Designing a minibinder against Helicobacter Cas2

The target was the CRISPR-associated endonuclease Cas2 from Helicobacter, or possibly one domain of it.

Target sequence: MEDIFMRVLVMFDMPTYTKKERRLYAKFRKYLIQDGFIMLQYSVYMRICKGVISANHHLDKISLIVPPKGHIRGLILTEKQFDNMRLLLGKPNDNQKANEPKQLTLF

Starting binder: SVEEFVRRYLRAARRQLRKVLRAVEAGDVERAIELARELKKGARIFAEELAEELEEERRRRRRR

The two are predicted to dock like this:
Amino acid sequence: MEDIFMRVLVMFDMPTYTKKERRLYAKFRKYLIQDGFIMLQYSVYMRICKGVISANHHLDKISLIVPPKGHIRGLILTEKQFDNMRLLLGKPNDNQKANEPKQLTLF
Amino acid sequence: SVEEFVRRYLRAARRQLRKVLRAVEAGDVERAIELARELKKGARIFAEELAEELEEERRRRRRR
Repeated sequence: MEDIFMRVLVMFDMPTYTKKERRLYAKFRKYLIQDGFIMLQYSVYMRICKGVISANHHLDKISLIVPPKGHIRGLILTEKQFDNMRLLLGKPNDNQKANEPKQLTLF
Repeated sequence: SVEEFVRRYLRAARRQLRKVLRAVEAGDVERAIELARELKKGARIFAEELAEELEEERRRRRRR
């Protein structure tokens, strides 16, 4: 079965200068984690969703709880597009879902 | 601004209510409940943050 999994990336730039700003940042990050997102890197989170409708729904949910200031961007990618992401510096961190190449599990 | 914050929430809440309405019309009660719970959480967070933003605005306007 050809399954259409999507990756939802959420990228945000929120001020963390004051205690209130740091509290809002922490609340937003906690919401993403509770909704199944994992951290790819600082302020960049990713979730696997089954289909485009589910992916868009997760972005819609986020829009209900956005803070008053900052920038929050969502991007929906196919599995292939996400797999083509180049890691130009560093190593995959432990927060990624798969520790093994997906091709091993597909065959 | 506070106005932009409120308008942004209104758009998001309207979208969610439409999803609730569609779920009810389709007889999908479990989905409608899930969507309503999401709306409840969003409304609570928005109300808390709006109150803080309005208090800050009131303080700014009292300075001379």

The site combined a hydrophobic patch (target L24, L64, I65 and the loop residues V66, P67 and P68) with polar and charged side chains on helices, including K20, R23, K27, H57, D60 and K61. The 64-residue binder faced it with two helices. All structures and outcomes here are computed predictions, and none was checked at the bench. Each candidate was compared with the template, meaning the best design up to that point. Changed positions always belong to the binder.

1. Changing F to M at position 5 and R to N at position 31 gave a large predicted loss. In the template, F5 on the first helix lay against target P67 and P68, while R31 on the second only grazed target H57. The candidate could not be placed reliably. Aromatic rings stack well on proline, so losing the ring was a plausible cause, though neither change was tried alone.

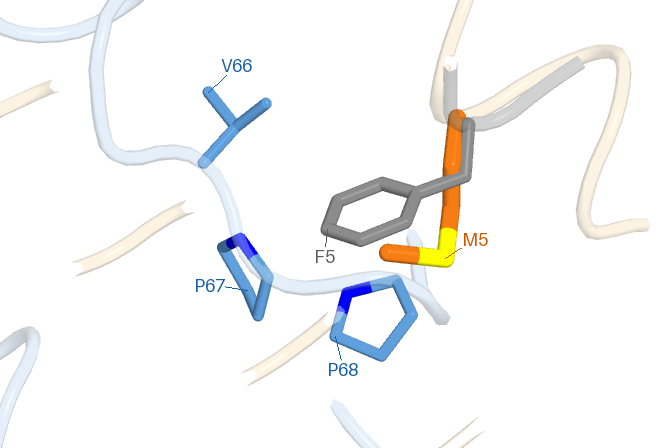
F to M at position 5 beside target V66, P67 and P68, with the old side chain gray, the new one orange and target residues blue. These views use one predicted model apiece and draw its polar contacts as dashes; only those that persist from model to model count as bonds in the text.

2. Y to F at position 9, with V to I at position 20, left the prediction essentially unchanged. Either ring at position 9 only brushed target L64, and neither residue at position 20 made steady contact. Binder R8 lost a hydrogen bond to the backbone of target P67. The template was retained.

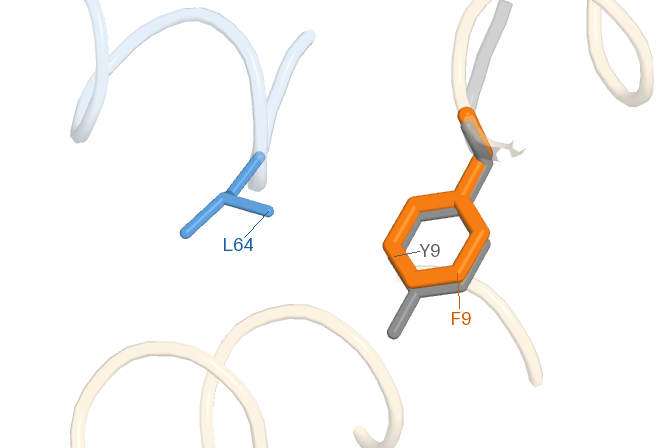
Y to F at position 9 beside target L64.

3. A large predicted loss followed R to Y at position 15 and Q to I at position 16. Binder R15 had formed a salt bridge with target D60 and a hydrogen bond with S63, and binder Q16 had rested on target L64. No dependable pose remained. Tyrosine cannot replace arginine's charge opposite an aspartate, which may have mattered, but position 16 could also have contributed.

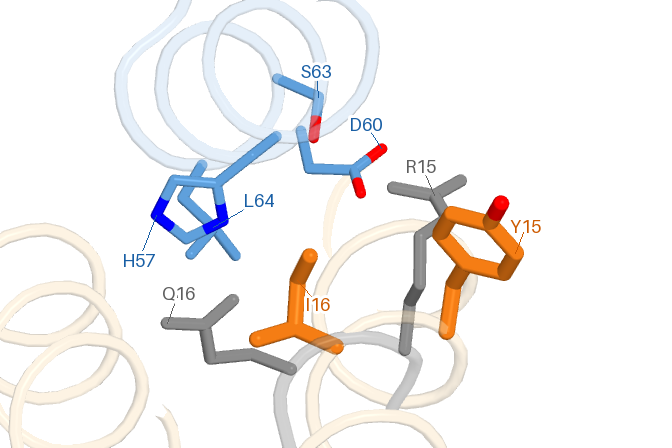
R to Y at position 15 and Q to I at position 16, with target H57, D60, S63 and L64.

4. F to V at position 5 and R to Q at position 31 produced a large predicted loss. As in the first candidate, the binder's placement became uncertain. A short, branched valine would probably cover the target's two prolines poorly, although the removal of binder R31 again confounded the comparison.

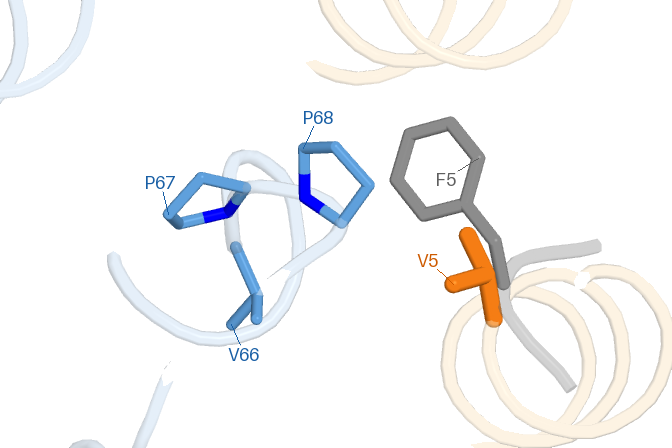
F to V at position 5 near target V66, P67 and P68.

5. L to M at position 10 and E to Q at position 49 brought a predicted gain, and both entered the template. Position 10 had no steady target contact before or after. Binder E49 had leaned on target L24, whereas Q49 lightly touched L24 and the stretch from I65 to P68. Removing a charge from these nonpolar surroundings may have helped, but an effect of the methionine could not be excluded.

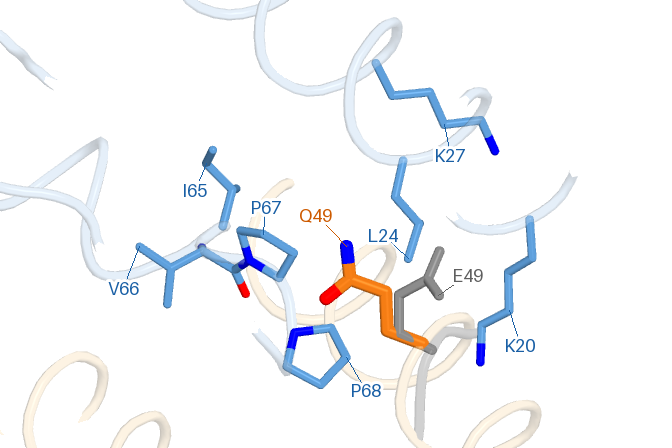
E to Q at position 49, with target L24, I65, V66, P67 and P68.

6. With K to E at position 41 and G to W at position 42, the result was a large predicted loss. Binder K41 had lain against target Y31, and G42 had sat just within reach of target L64 and I65. The candidate had no trustworthy pose. Tryptophan may have been too bulky for a space occupied by glycine, and the charge reversal may have added to the cost.

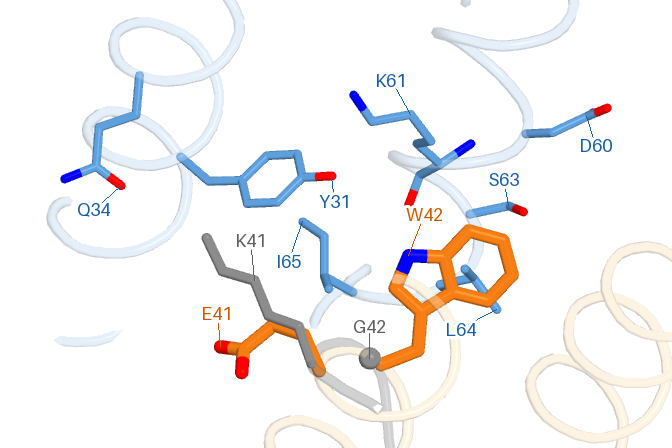
G to W at position 42 and K to E at position 41, laid onto the earlier design's pose near target Y31, K61, L64 and I65.

7. Y to F at position 9 and Q to Y at position 49 gave a predicted gain, and both were carried forward. Binder Y49 packed against target L24, V66, P67 and P68, which glutamine had only skimmed, and F9 settled onto target L64. Elsewhere, binder K19 gained packing with target H57, and binder E48 formed a salt bridge with target K27. Since F9 had made no evident difference in the second candidate, the broad ring at position 49 was the likelier source.

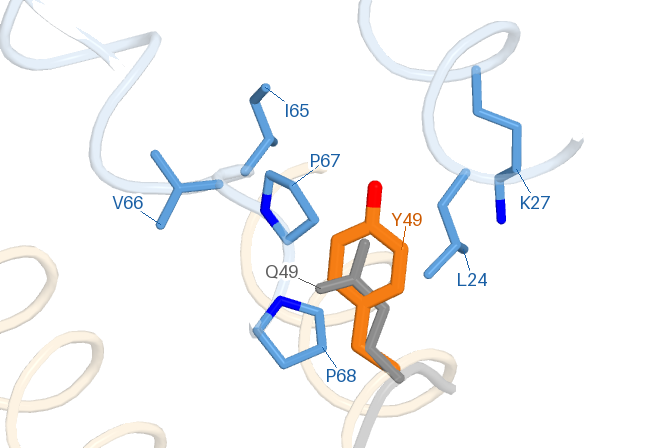
Q to Y at position 49 among target L24, V66, P67 and P68.

8. Y to E at position 49, made alone, caused a predicted loss. Glutamate kept the contact with target L24 but gave up V66, P67 and P68. The new contacts of binder K19 and E48 also disappeared. This isolated position 49 and suggested that the nonpolar loop suited an aromatic ring better than a carboxylate.

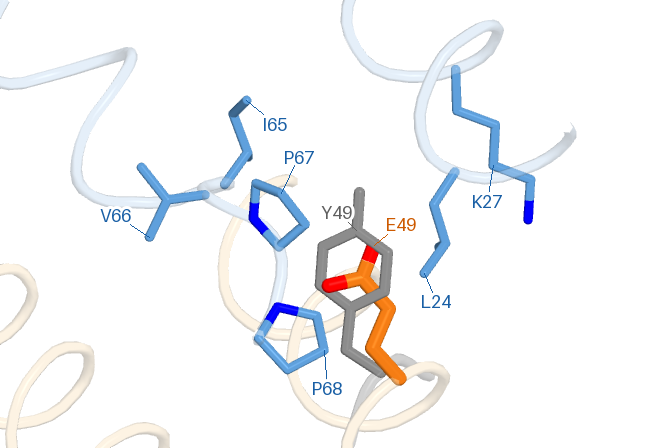
Y to E at position 49, with target L24, K27 and V66 to P68.

9. A predicted gain came from I to Y at position 45, which joined the template. Isoleucine had packed against target I65, and tyrosine kept that contact while also reaching target K27. Lysine has a long hydrocarbon stem, so the larger ring probably buried additional surface there.

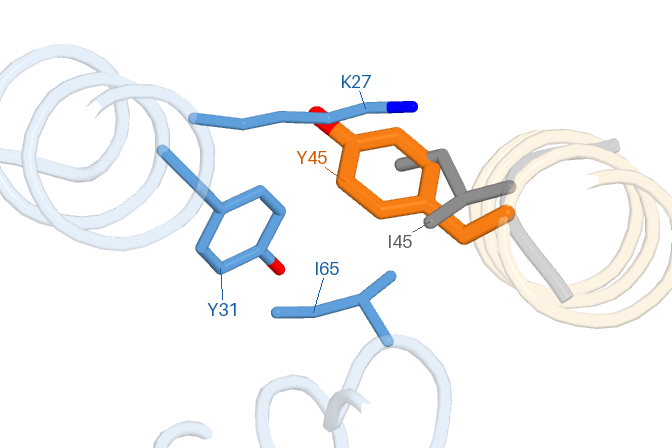
I to Y at position 45 beside target K27, Y31 and I65.

10. Y to I at position 45 together with E to K at position 48 led to a predicted loss. Target K27 lost both the ring's packing and the salt bridge, and the new binder K48 sat near target R23, another positive charge. Binder K19 also stopped packing against target H57, while binder E56 gained packing with target K20. Both changes plausibly contributed.

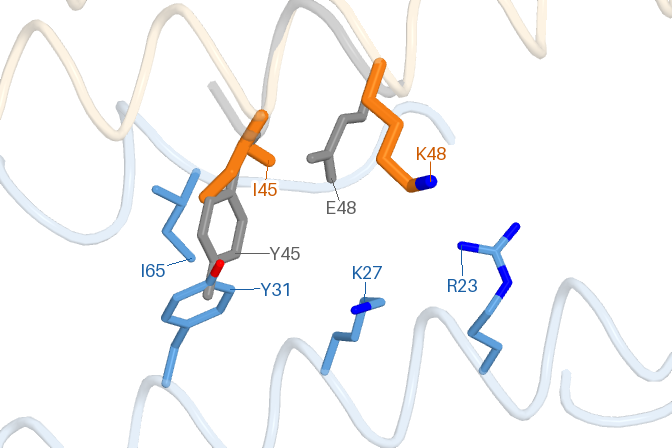
Y to I at position 45 and E to K at position 48, with target R23, K27, Y31 and I65.

11. Changing A to I at position 12 resulted in a predicted loss. Both side chains contacted target S63 and L64, but the neighbours were disturbed. Binder R15 lost its packing with target D60 and its hydrogen bond to S63, and binder K19 lost its hydrogen bond to target H57. Although binder E38 gained packing with that histidine, the extra bulk seemed to have displaced a useful polar network.

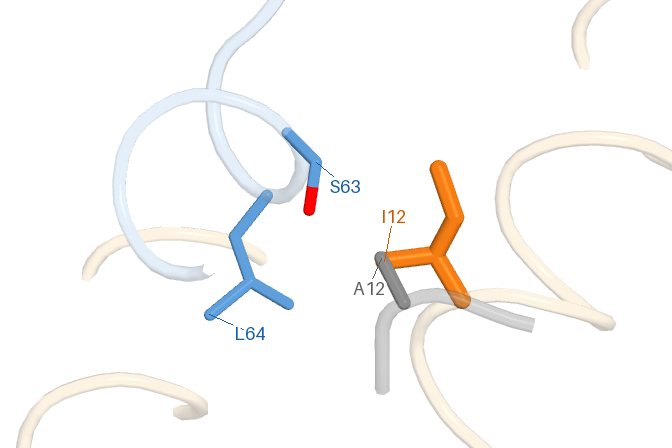
A to I at position 12 beside target S63 and L64.

12. F to I at position 5 and L to R at position 35 gave a large predicted loss. Binder I5 reached target P68 but no longer P67. Binder R35 packed against and hydrogen-bonded to target H57, which leucine had hardly touched, while binder K19 lost its packing there. Binder Y49 also gained contacts with target I65. The added contacts did not rescue the candidate, and the missing ring at position 5 was again a suspect.

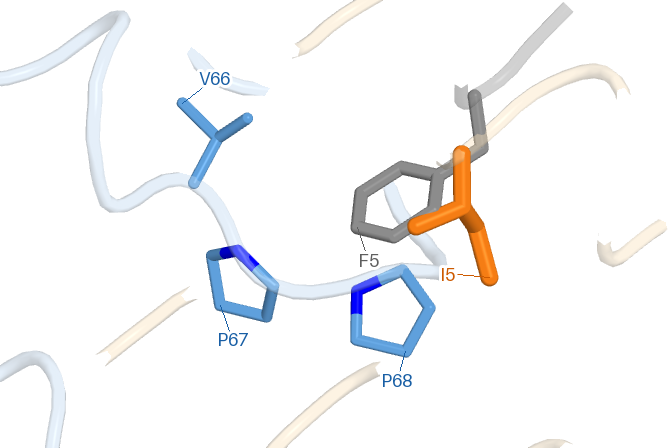
F to I at position 5 near target V66, P67 and P68.

13. For L to N at position 35 and E to L at position 53, the predicted loss was large. Binder L53 still lay against target P68 but could not form glutamate's salt bridge with target K20. Binder N35 made no steady contact, and binder E38 lost its hydrogen bond to target H57. The lost polar interactions may have been responsible, as may asparagine's weak tendency to form helices.

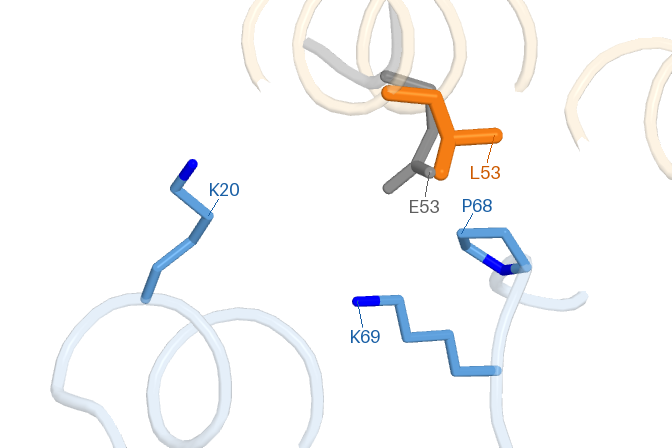
E to L at position 53, with target K20, P68 and K69.

14. R to N at position 8 and E to R at position 52 ended in a predicted loss. Binder R8 had by now only brushed the target loop, but E52 had packed against target K20 and paired with R23. Neither replacement made steady contact, and the salt bridge from binder E53 to target K20 also vanished. An arginine facing this basic patch was the likelier problem.

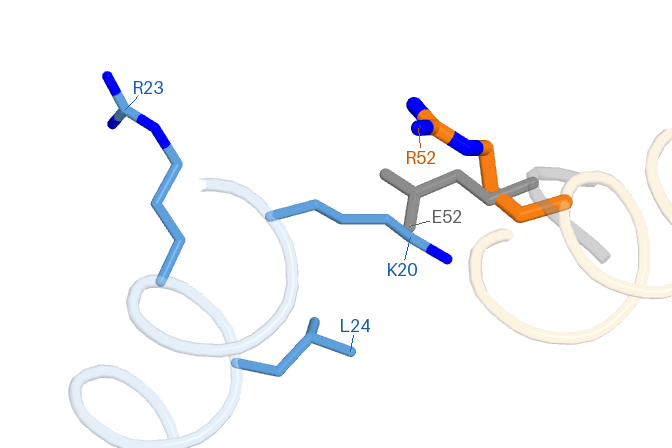
E to R at position 52 near target K20, R23 and L24.

15. V to I at position 20 with Y to E at position 49 produced a large predicted loss. Position 20 still had no steady target contact. Binder E49 formed salt bridges with target R23 and K27 and kept L24, but it left V66, P67 and P68, and binder K19 lost its hold on target H57. The new charge pairs apparently could not replace the aromatic packing.

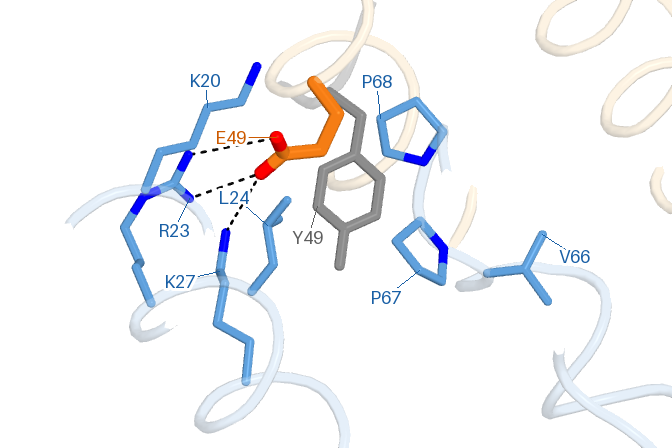
Y to E at position 49, with target R23, L24, K27 and V66 to P68.

16. A predicted loss followed Y to I at position 45 and E to Q at position 52. Binder I45 kept target I65 but lost K27, and binder Q52 still lay against target K20 without the salt bridge to R23. Each change removed an interaction, so their shares could not be separated.

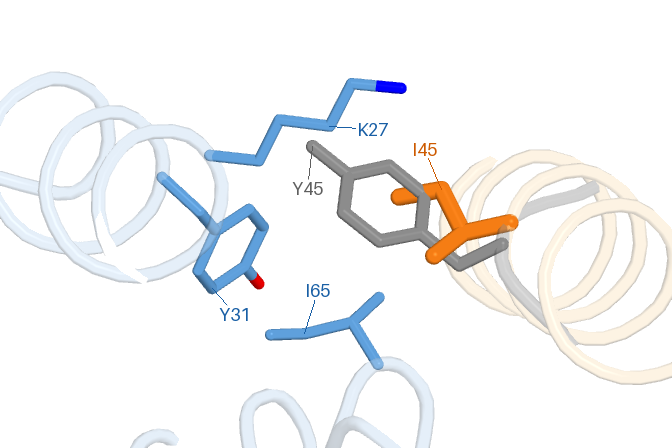
Y to I at position 45 beside target K27, Y31 and I65.

The best design was the ninth candidate, a large predicted gain over the start, with a confidently modelled interface. It differed from the start by carrying F9, M10, Y45 and Y49.

Final binder: SVEEFVRRFMRAARRQLRKVLRAVEAGDVERAIELARELKKGARYFAEYLAEELEEERRRRRRR

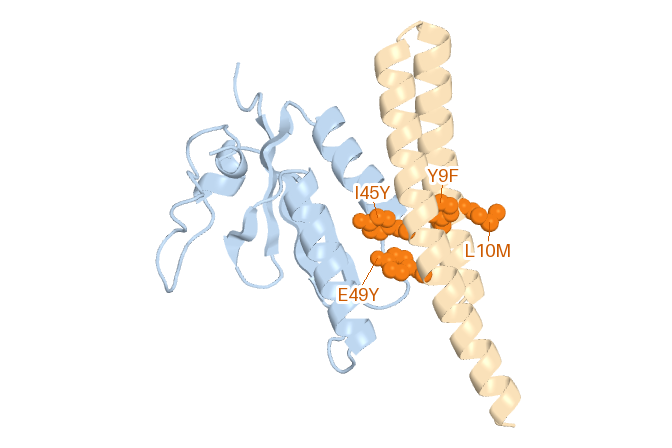
The whole final complex, with the target pale blue, the binder pale orange and side chains that differ from the start as orange spheres.

The predictions favored aromatic side chains over the target's nonpolar surface: binder Y49 against L24 and the V66 to P68 loop, and binder Y45 against K27 and I65. Single changes supported both. Binder F5 on the two prolines also looked important, though it was only ever replaced alongside another change. Binder F9 and Q16 covered target L64.

Around that core, the predictions favored complementary charges. Binder R15 and K19 met target D60, binder E38 met target K61, and glutamates at positions 48, 52, 53 and 56 faced target K27, R23 and K20. Position 12 did better small, and the same may hold for position 42. The models argued against adding bulk at those two positions, replacing the rings at 5, 45 and 49, and neutralizing or reversing the charges that formed the template's salt bridges.